The target was 3-oxoadipate CoA-transferase subunit B.

Target sequence: MTITKKLSRTEMAQRVAADIQEGAYVNLGIGAPTLVANYLGDKEVFLHSENGLLGMGPSPAPGEEDDDLINAGKQHVTLLTGGAFFHHADSFSMMRGGHLDIAVLGAFQVSVKGDLANWHTGAEGSIPAVGGAMDLATGARQVFVMMDHLTKTGESKLVPECTYPLTGIACVSRIYTDLAVLEVTPEGLKVVEICADIDFDELQKLSGVPLIK

Starting minibinder sequence: RIGVYFALPDGRFRETVRADEPAEAFRQLDREVARYRRRGGRDVAEFRRVARRHLRYFVDVAESRR

All structures and binding outcomes described here were computed rather than measured.

The first mutant carried A51N, in the binder's second helix, where the alanine only grazed the target's G82. The predicted effect on binding was a loss. The mutant could not be placed reliably on the target, perhaps because a polar amide is costly to bury against this loop without a hydrogen-bonding partner.

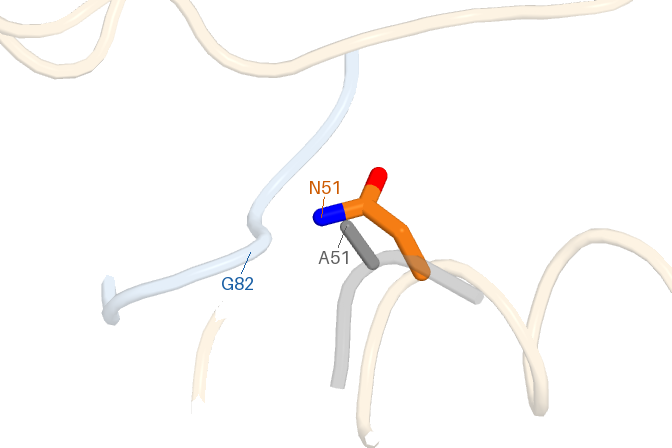
A51N beside the target's G82, with the old side chain in gray, the new one in orange and the target residue in blue. Dashes in these pictures mark polar contacts in a single prediction; the text goes by what most predictions agree on, which may be fewer bonds.

R49E reversed the charge of a residue in the same helix that formed a salt bridge with the target's E44. With this change, the target was predicted to be held more weakly. No dependable binding mode emerged, plausibly because attraction to E44 had become repulsion.

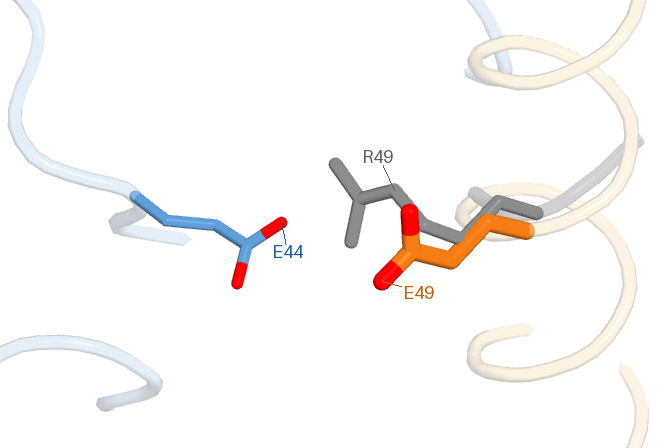
R49E beside the target's E44.

Near the binder's C-terminus, R65K replaced an arginine that paired with the target's D90 and rested against S93. In this binder, the change did not appreciably alter predicted binding, and it was not kept. The lysine retained the contact with S93 but lost the salt bridge, which suggested that this ion pair contributed little.

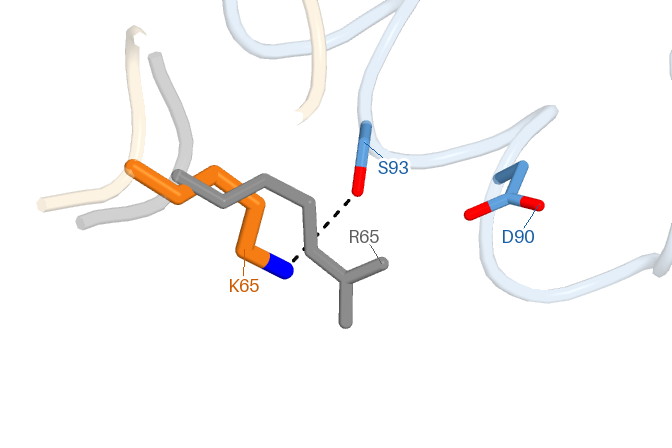
R65K with the target's D90 and S93.

R49K made the same exchange at the arginine paired with the target's E44. It amounted to a downgrade in predicted binding, and the model gave no trustworthy complex. Since lysine preserves the positive charge, the position probably depended on arginine's longer reach or the hydrogen-bonding geometry of its guanidinium group.

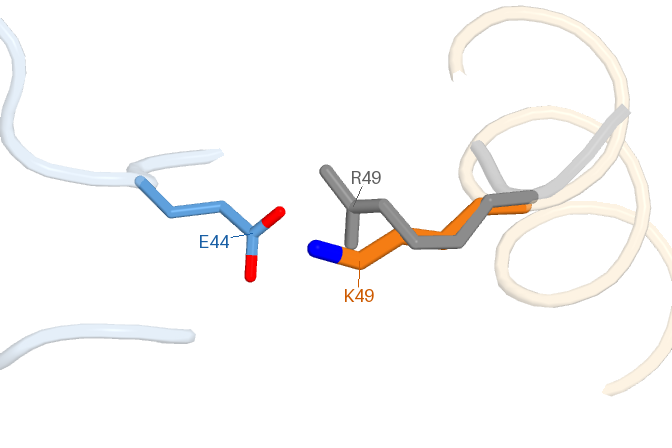
R49K beside the target's E44.

In the binder's first strand, Y5E replaced a tyrosine that lay against the target's F85 and shared a backbone hydrogen bond with it. In silico, the change raised affinity, and the mutant became the running best. The glutamate kept both interactions. Elsewhere, binder R53 gained a hydrogen bond to target Y25 and binder Y57 reached target L54, while binder V61 left target S93. The ring thus appeared dispensable for backbone pairing, although the local contacts did not explain the gain.

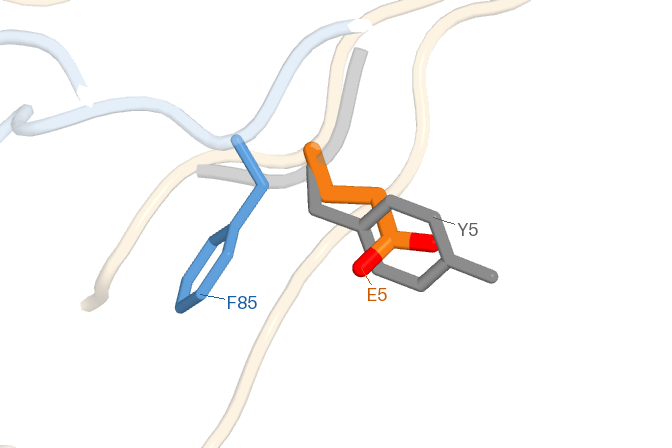
Y5E beside the target's F85.

Y57L altered a second-helix tyrosine that contacted the target's Y25, L54, M94 and H99 and hydrogen-bonded to the H99 backbone. The mutant was predicted to be a better binder than the running best and replaced it. The leucine still met Y25, M94 and H99, without the hydrogen bond or the L54 contact. Binder V61 regained target S93, and binder R53 lost its bond to Y25. Leucine may have suited this largely nonpolar patch by covering it without burying a hydroxyl, and it also favors helices.

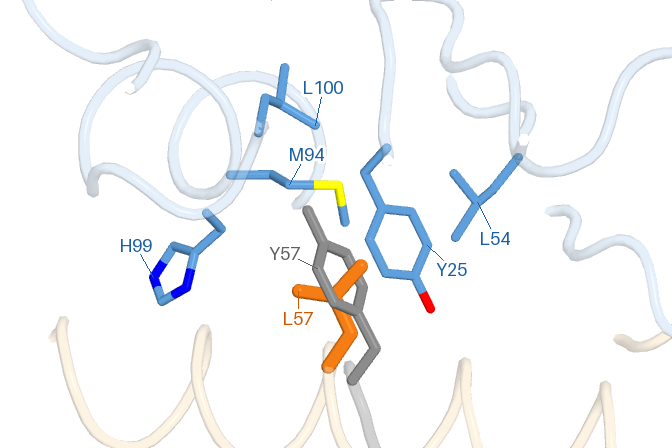
Y57L among the target's Y25, L54, M94, H99 and L100.

The next mutant combined E32V, in the binder's first helix, with D43N, in a loop; neither original residue touched the target consistently. The computed result was a gain in binding, and both changes were carried forward. The new residues made no lasting contact either, while binder E5 no longer lay against target F85 and binder A7 lost its contact with target L79 and its backbone bond to G82. The contacts did not account for the gain. Removing negative charge may have helped, but neither change was tested alone.

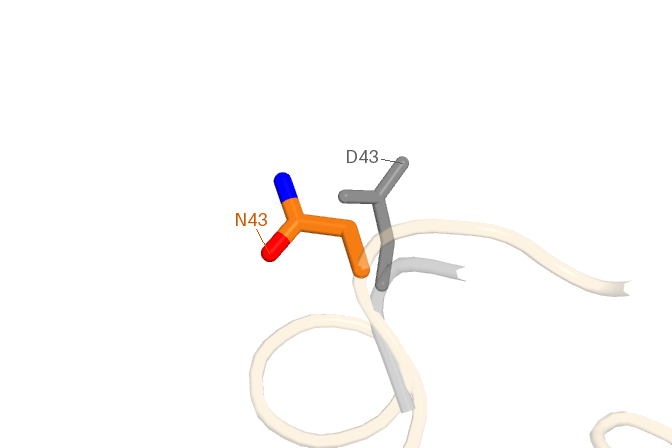
D43N, with no target residue near enough to be drawn.

A51N was then paired with V61K, replacing the alanine beside the target's G82 and a second-helix valine seated against the target's M94 and H99. The target was predicted to be held far more weakly, and no reliable complex was obtained. A51N had already been unfavorable alone; a charged lysine against M94 may have added to the penalty.

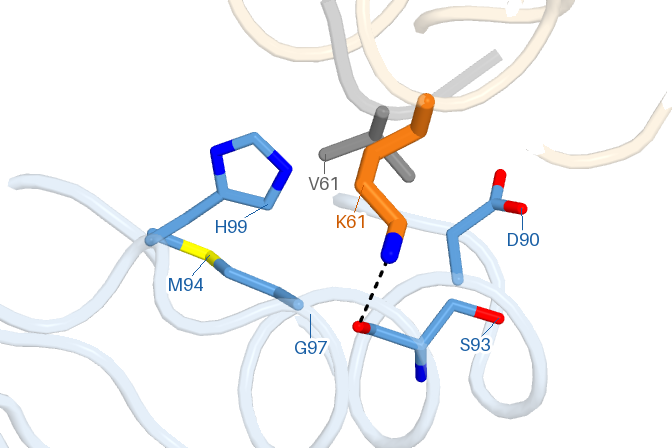
V61K with the target's D90, S93, M94, G97 and H99.

V61L placed a larger nonpolar residue at the same site against the target's M94 and H99. In this binder, the change reduced predicted binding. The leucine kept both contacts and added target S93, but binder S64 lost its hydrogen bond to H99. The extra bulk may have disturbed the fit of the neighboring helical turn.

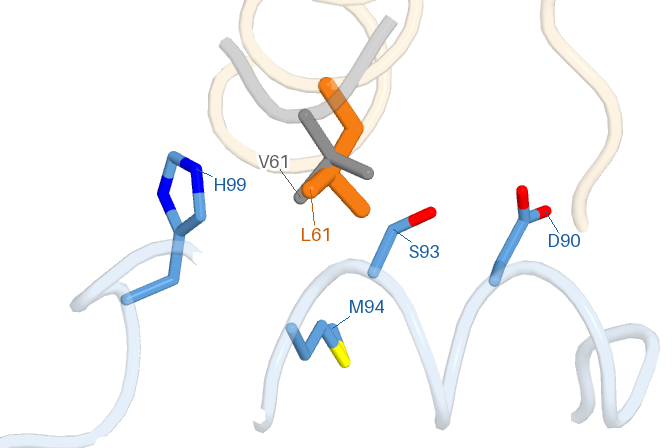
V61L with the target's D90, S93, M94 and H99.

V4F enlarged a first-strand residue that only brushed the target's A84 and F85. The change was a downgrade in modelled binding. The ring made merely glancing contact with A84, F85 and F86, and although binder V61 reached target S93, binder L57 lost target M94. The phenylalanine seemed to shift the helix contacts without finding a snug site of its own.

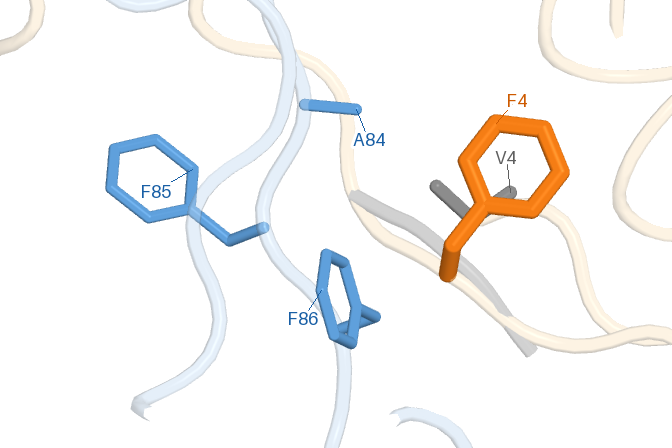
V4F beside the target's A84, F85 and F86.

H54N and L57F were introduced together in the second helix. The histidine had hydrogen-bonded to the target's Y25 and lain against Y25, F46 and L54, while the leucine had touched the target's Y25, M94 and H99. In silico, affinity was about unchanged, and the running best was retained. Binder N54 kept the hydrogen bond and the contacts with target F46 and L54, and also bonded to the target's G82 backbone; F57 added target L54. New contacts elsewhere, including a hydrogen bond from binder N43 to target T81, brought no net benefit. The changes may each have been tolerated, or may have offset one another.

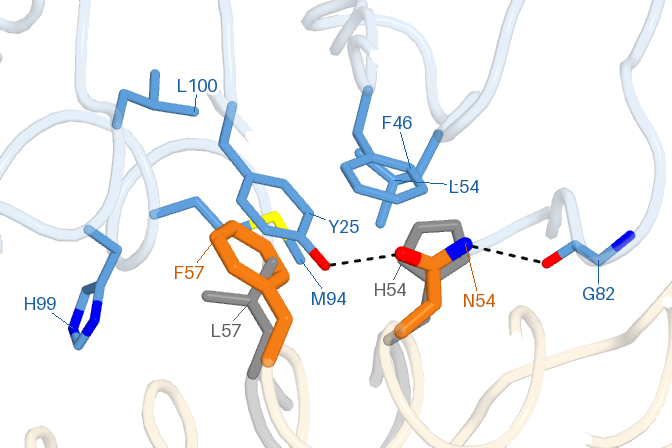
H54N and L57F among the target's Y25, F46, L54, G82, M94, H99 and L100.

V50R and H54Q replaced a second-helix valine lying on the target's G82 and the histidine bonded to the target's Y25. The mutant was predicted to be a worse binder than the running best. R50 nevertheless formed a salt bridge with target E44, contacted F46, L80 and T81, and bonded to the T81 backbone. Q54 exchanged Y25 for hydrogen bonds to the backbone of target G55 and G82, while binder R53 took up bonding to Y25. The new polar interactions may not have repaid the cost of stripping water from these flexible side chains.

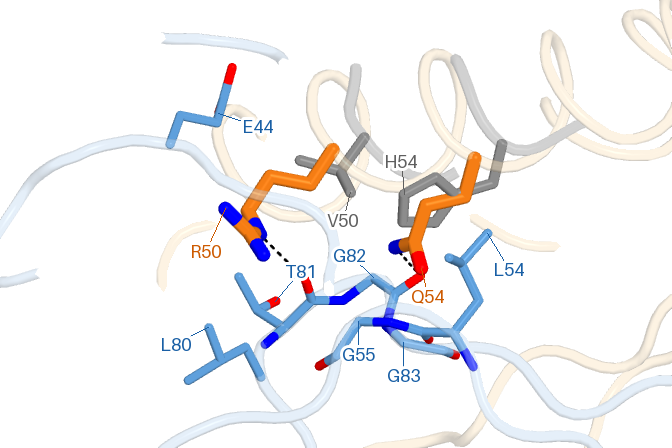
V50R and H54Q with the target's E44, L54, G55, L80, T81, G82 and G83.

L8S changed a binder loop residue with no persistent target contact, and A51I, made alongside it, changed the alanine that grazed the target's G82. The prediction was a gain in binding, and this mutant became the running best. I51 now rested against G82, S8 lightly touched target L79, and binder P9 regained contact with target T81. Because glycine has no side chain, a larger nonpolar residue could plausibly fill the space over it where polar asparagine had been unfavorable, although the contribution of L8S could not be separated.

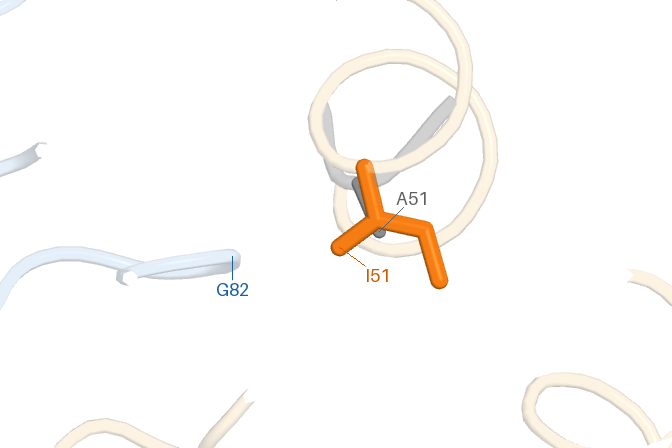
A51I beside the target's G82.

V61Q and S64Q replaced the valine against the target's M94 and H99 and the nearby serine that hydrogen-bonded to H99. With both in place, the target was expected to be held more weakly. Q61 contacted target S93, M94 and H99 and bonded to the backbone of D90 and M94, while Q64 bonded to H99 and the target's G97 backbone. The added hydrogen bonds perhaps failed to offset the cost of ordering and desolvating long polar side chains.

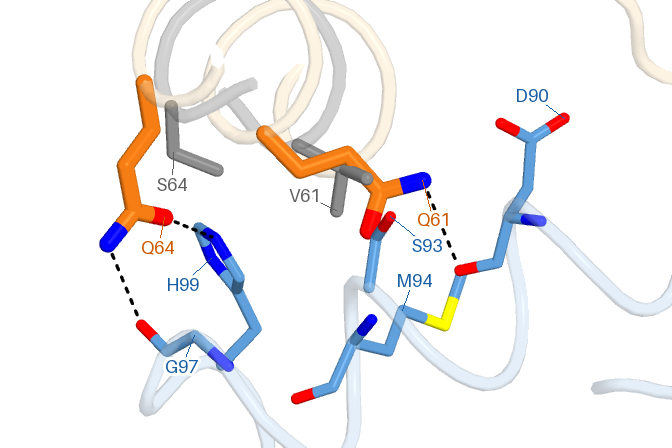
V61Q and S64Q with the target's D90, S93, M94, G97 and H99.

V61S substituted a small polar residue for the valine touching the target's M94 and H99. In this binder, it reduced computed binding. The serine retained H99 but lost M94. Taken with the leucine result, this suggested that the site needed a side chain both nonpolar and compact.

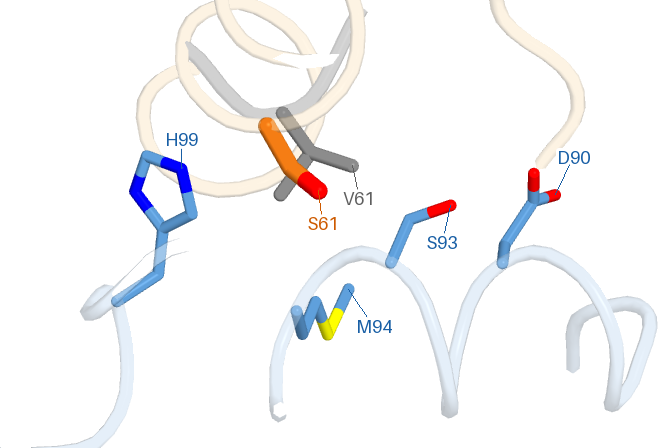
V61S with the target's D90, S93, M94 and H99.

F6S removed a first-strand ring that lay on the target's A84, and the accompanying S64L removed the hydroxyl bonded to the target's H99. Together they were a large downgrade in predicted binding. S6 only skimmed target G83, and L64 scarcely reached target G97 and H99. Binder V61 also lost H99, although binder F58 gained target D90. Weakening the strand and helix contacts at once probably explained the size of the loss, but the share of each change was unresolved.

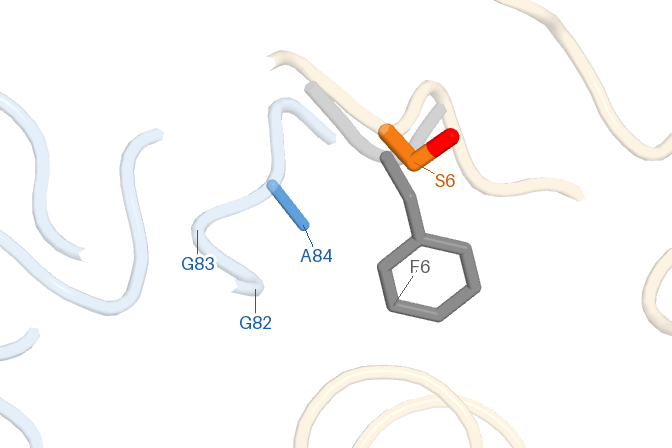
F6S beside the target's G82, G83 and A84.

A7H and I51N replaced a first-strand alanine, which touched the target's F85 and paired with the G83 backbone, and the isoleucine resting on the target's G82. In silico, affinity fell sharply, and the binder could not be positioned with confidence. Histidine may have crowded the closely paired backbones, but asparagine at position 51 had been unfavorable alone in the starting design, so the loss could not be assigned to A7H.

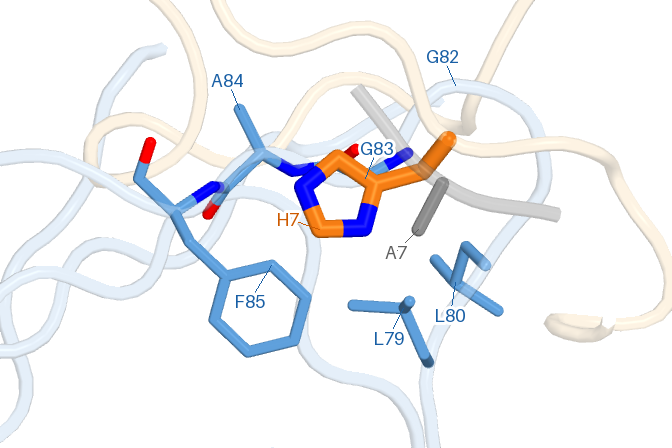
A7H laid onto the earlier design's pose, with the target's L79, L80, G82, G83, A84 and F85.

The best design overall was the mutant that added L8S and A51I to Y5E, Y57L, E32V and D43N. It was predicted to bind far better than the starting design, and its interface was modelled with confidence.

Final sequence: RIGVEFASPDGRFRETVRADEPAEAFRQLDRVVARYRRRGGRNVAEFRRVIRRHLRLFVDVAESRR

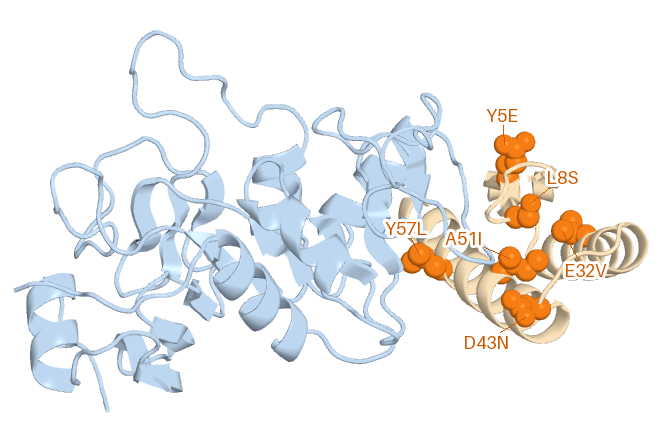
The final complex, with the target in pale blue, the binder in pale orange and the side chains that differ from the start as orange spheres.

Overall, the predictions favored a binder whose first strand paired with the target's loop, through backbone hydrogen bonds from binder E5 to target F85 and from binder A7 to target G83, with F6 between them covering target A84. Along the second helix, they favored nonpolar F47, V50 and I51 over the target's G82, and nonpolar L57, F58 and a compact V61 around the target's M94. Specific polar contacts completed the interface: arginine at position 49 for target E44, a hydrogen-bonding side chain at 54 for target Y25, and serine at 64 for target H99. Position 65 accepted lysine in place of arginine.

The predictions disfavored asparagine at binder position 51, lysine or glutamate at 49, phenylalanine at 4, and larger or polar residues at 61. Evidence against serine at 6, histidine at 7, arginine at 50, glutamine at 54 and longer side chains at 64 came only from paired changes. Across the series, well-fitted nonpolar contact was a better guide to predicted binding than additional hydrogen bonds from long polar side chains.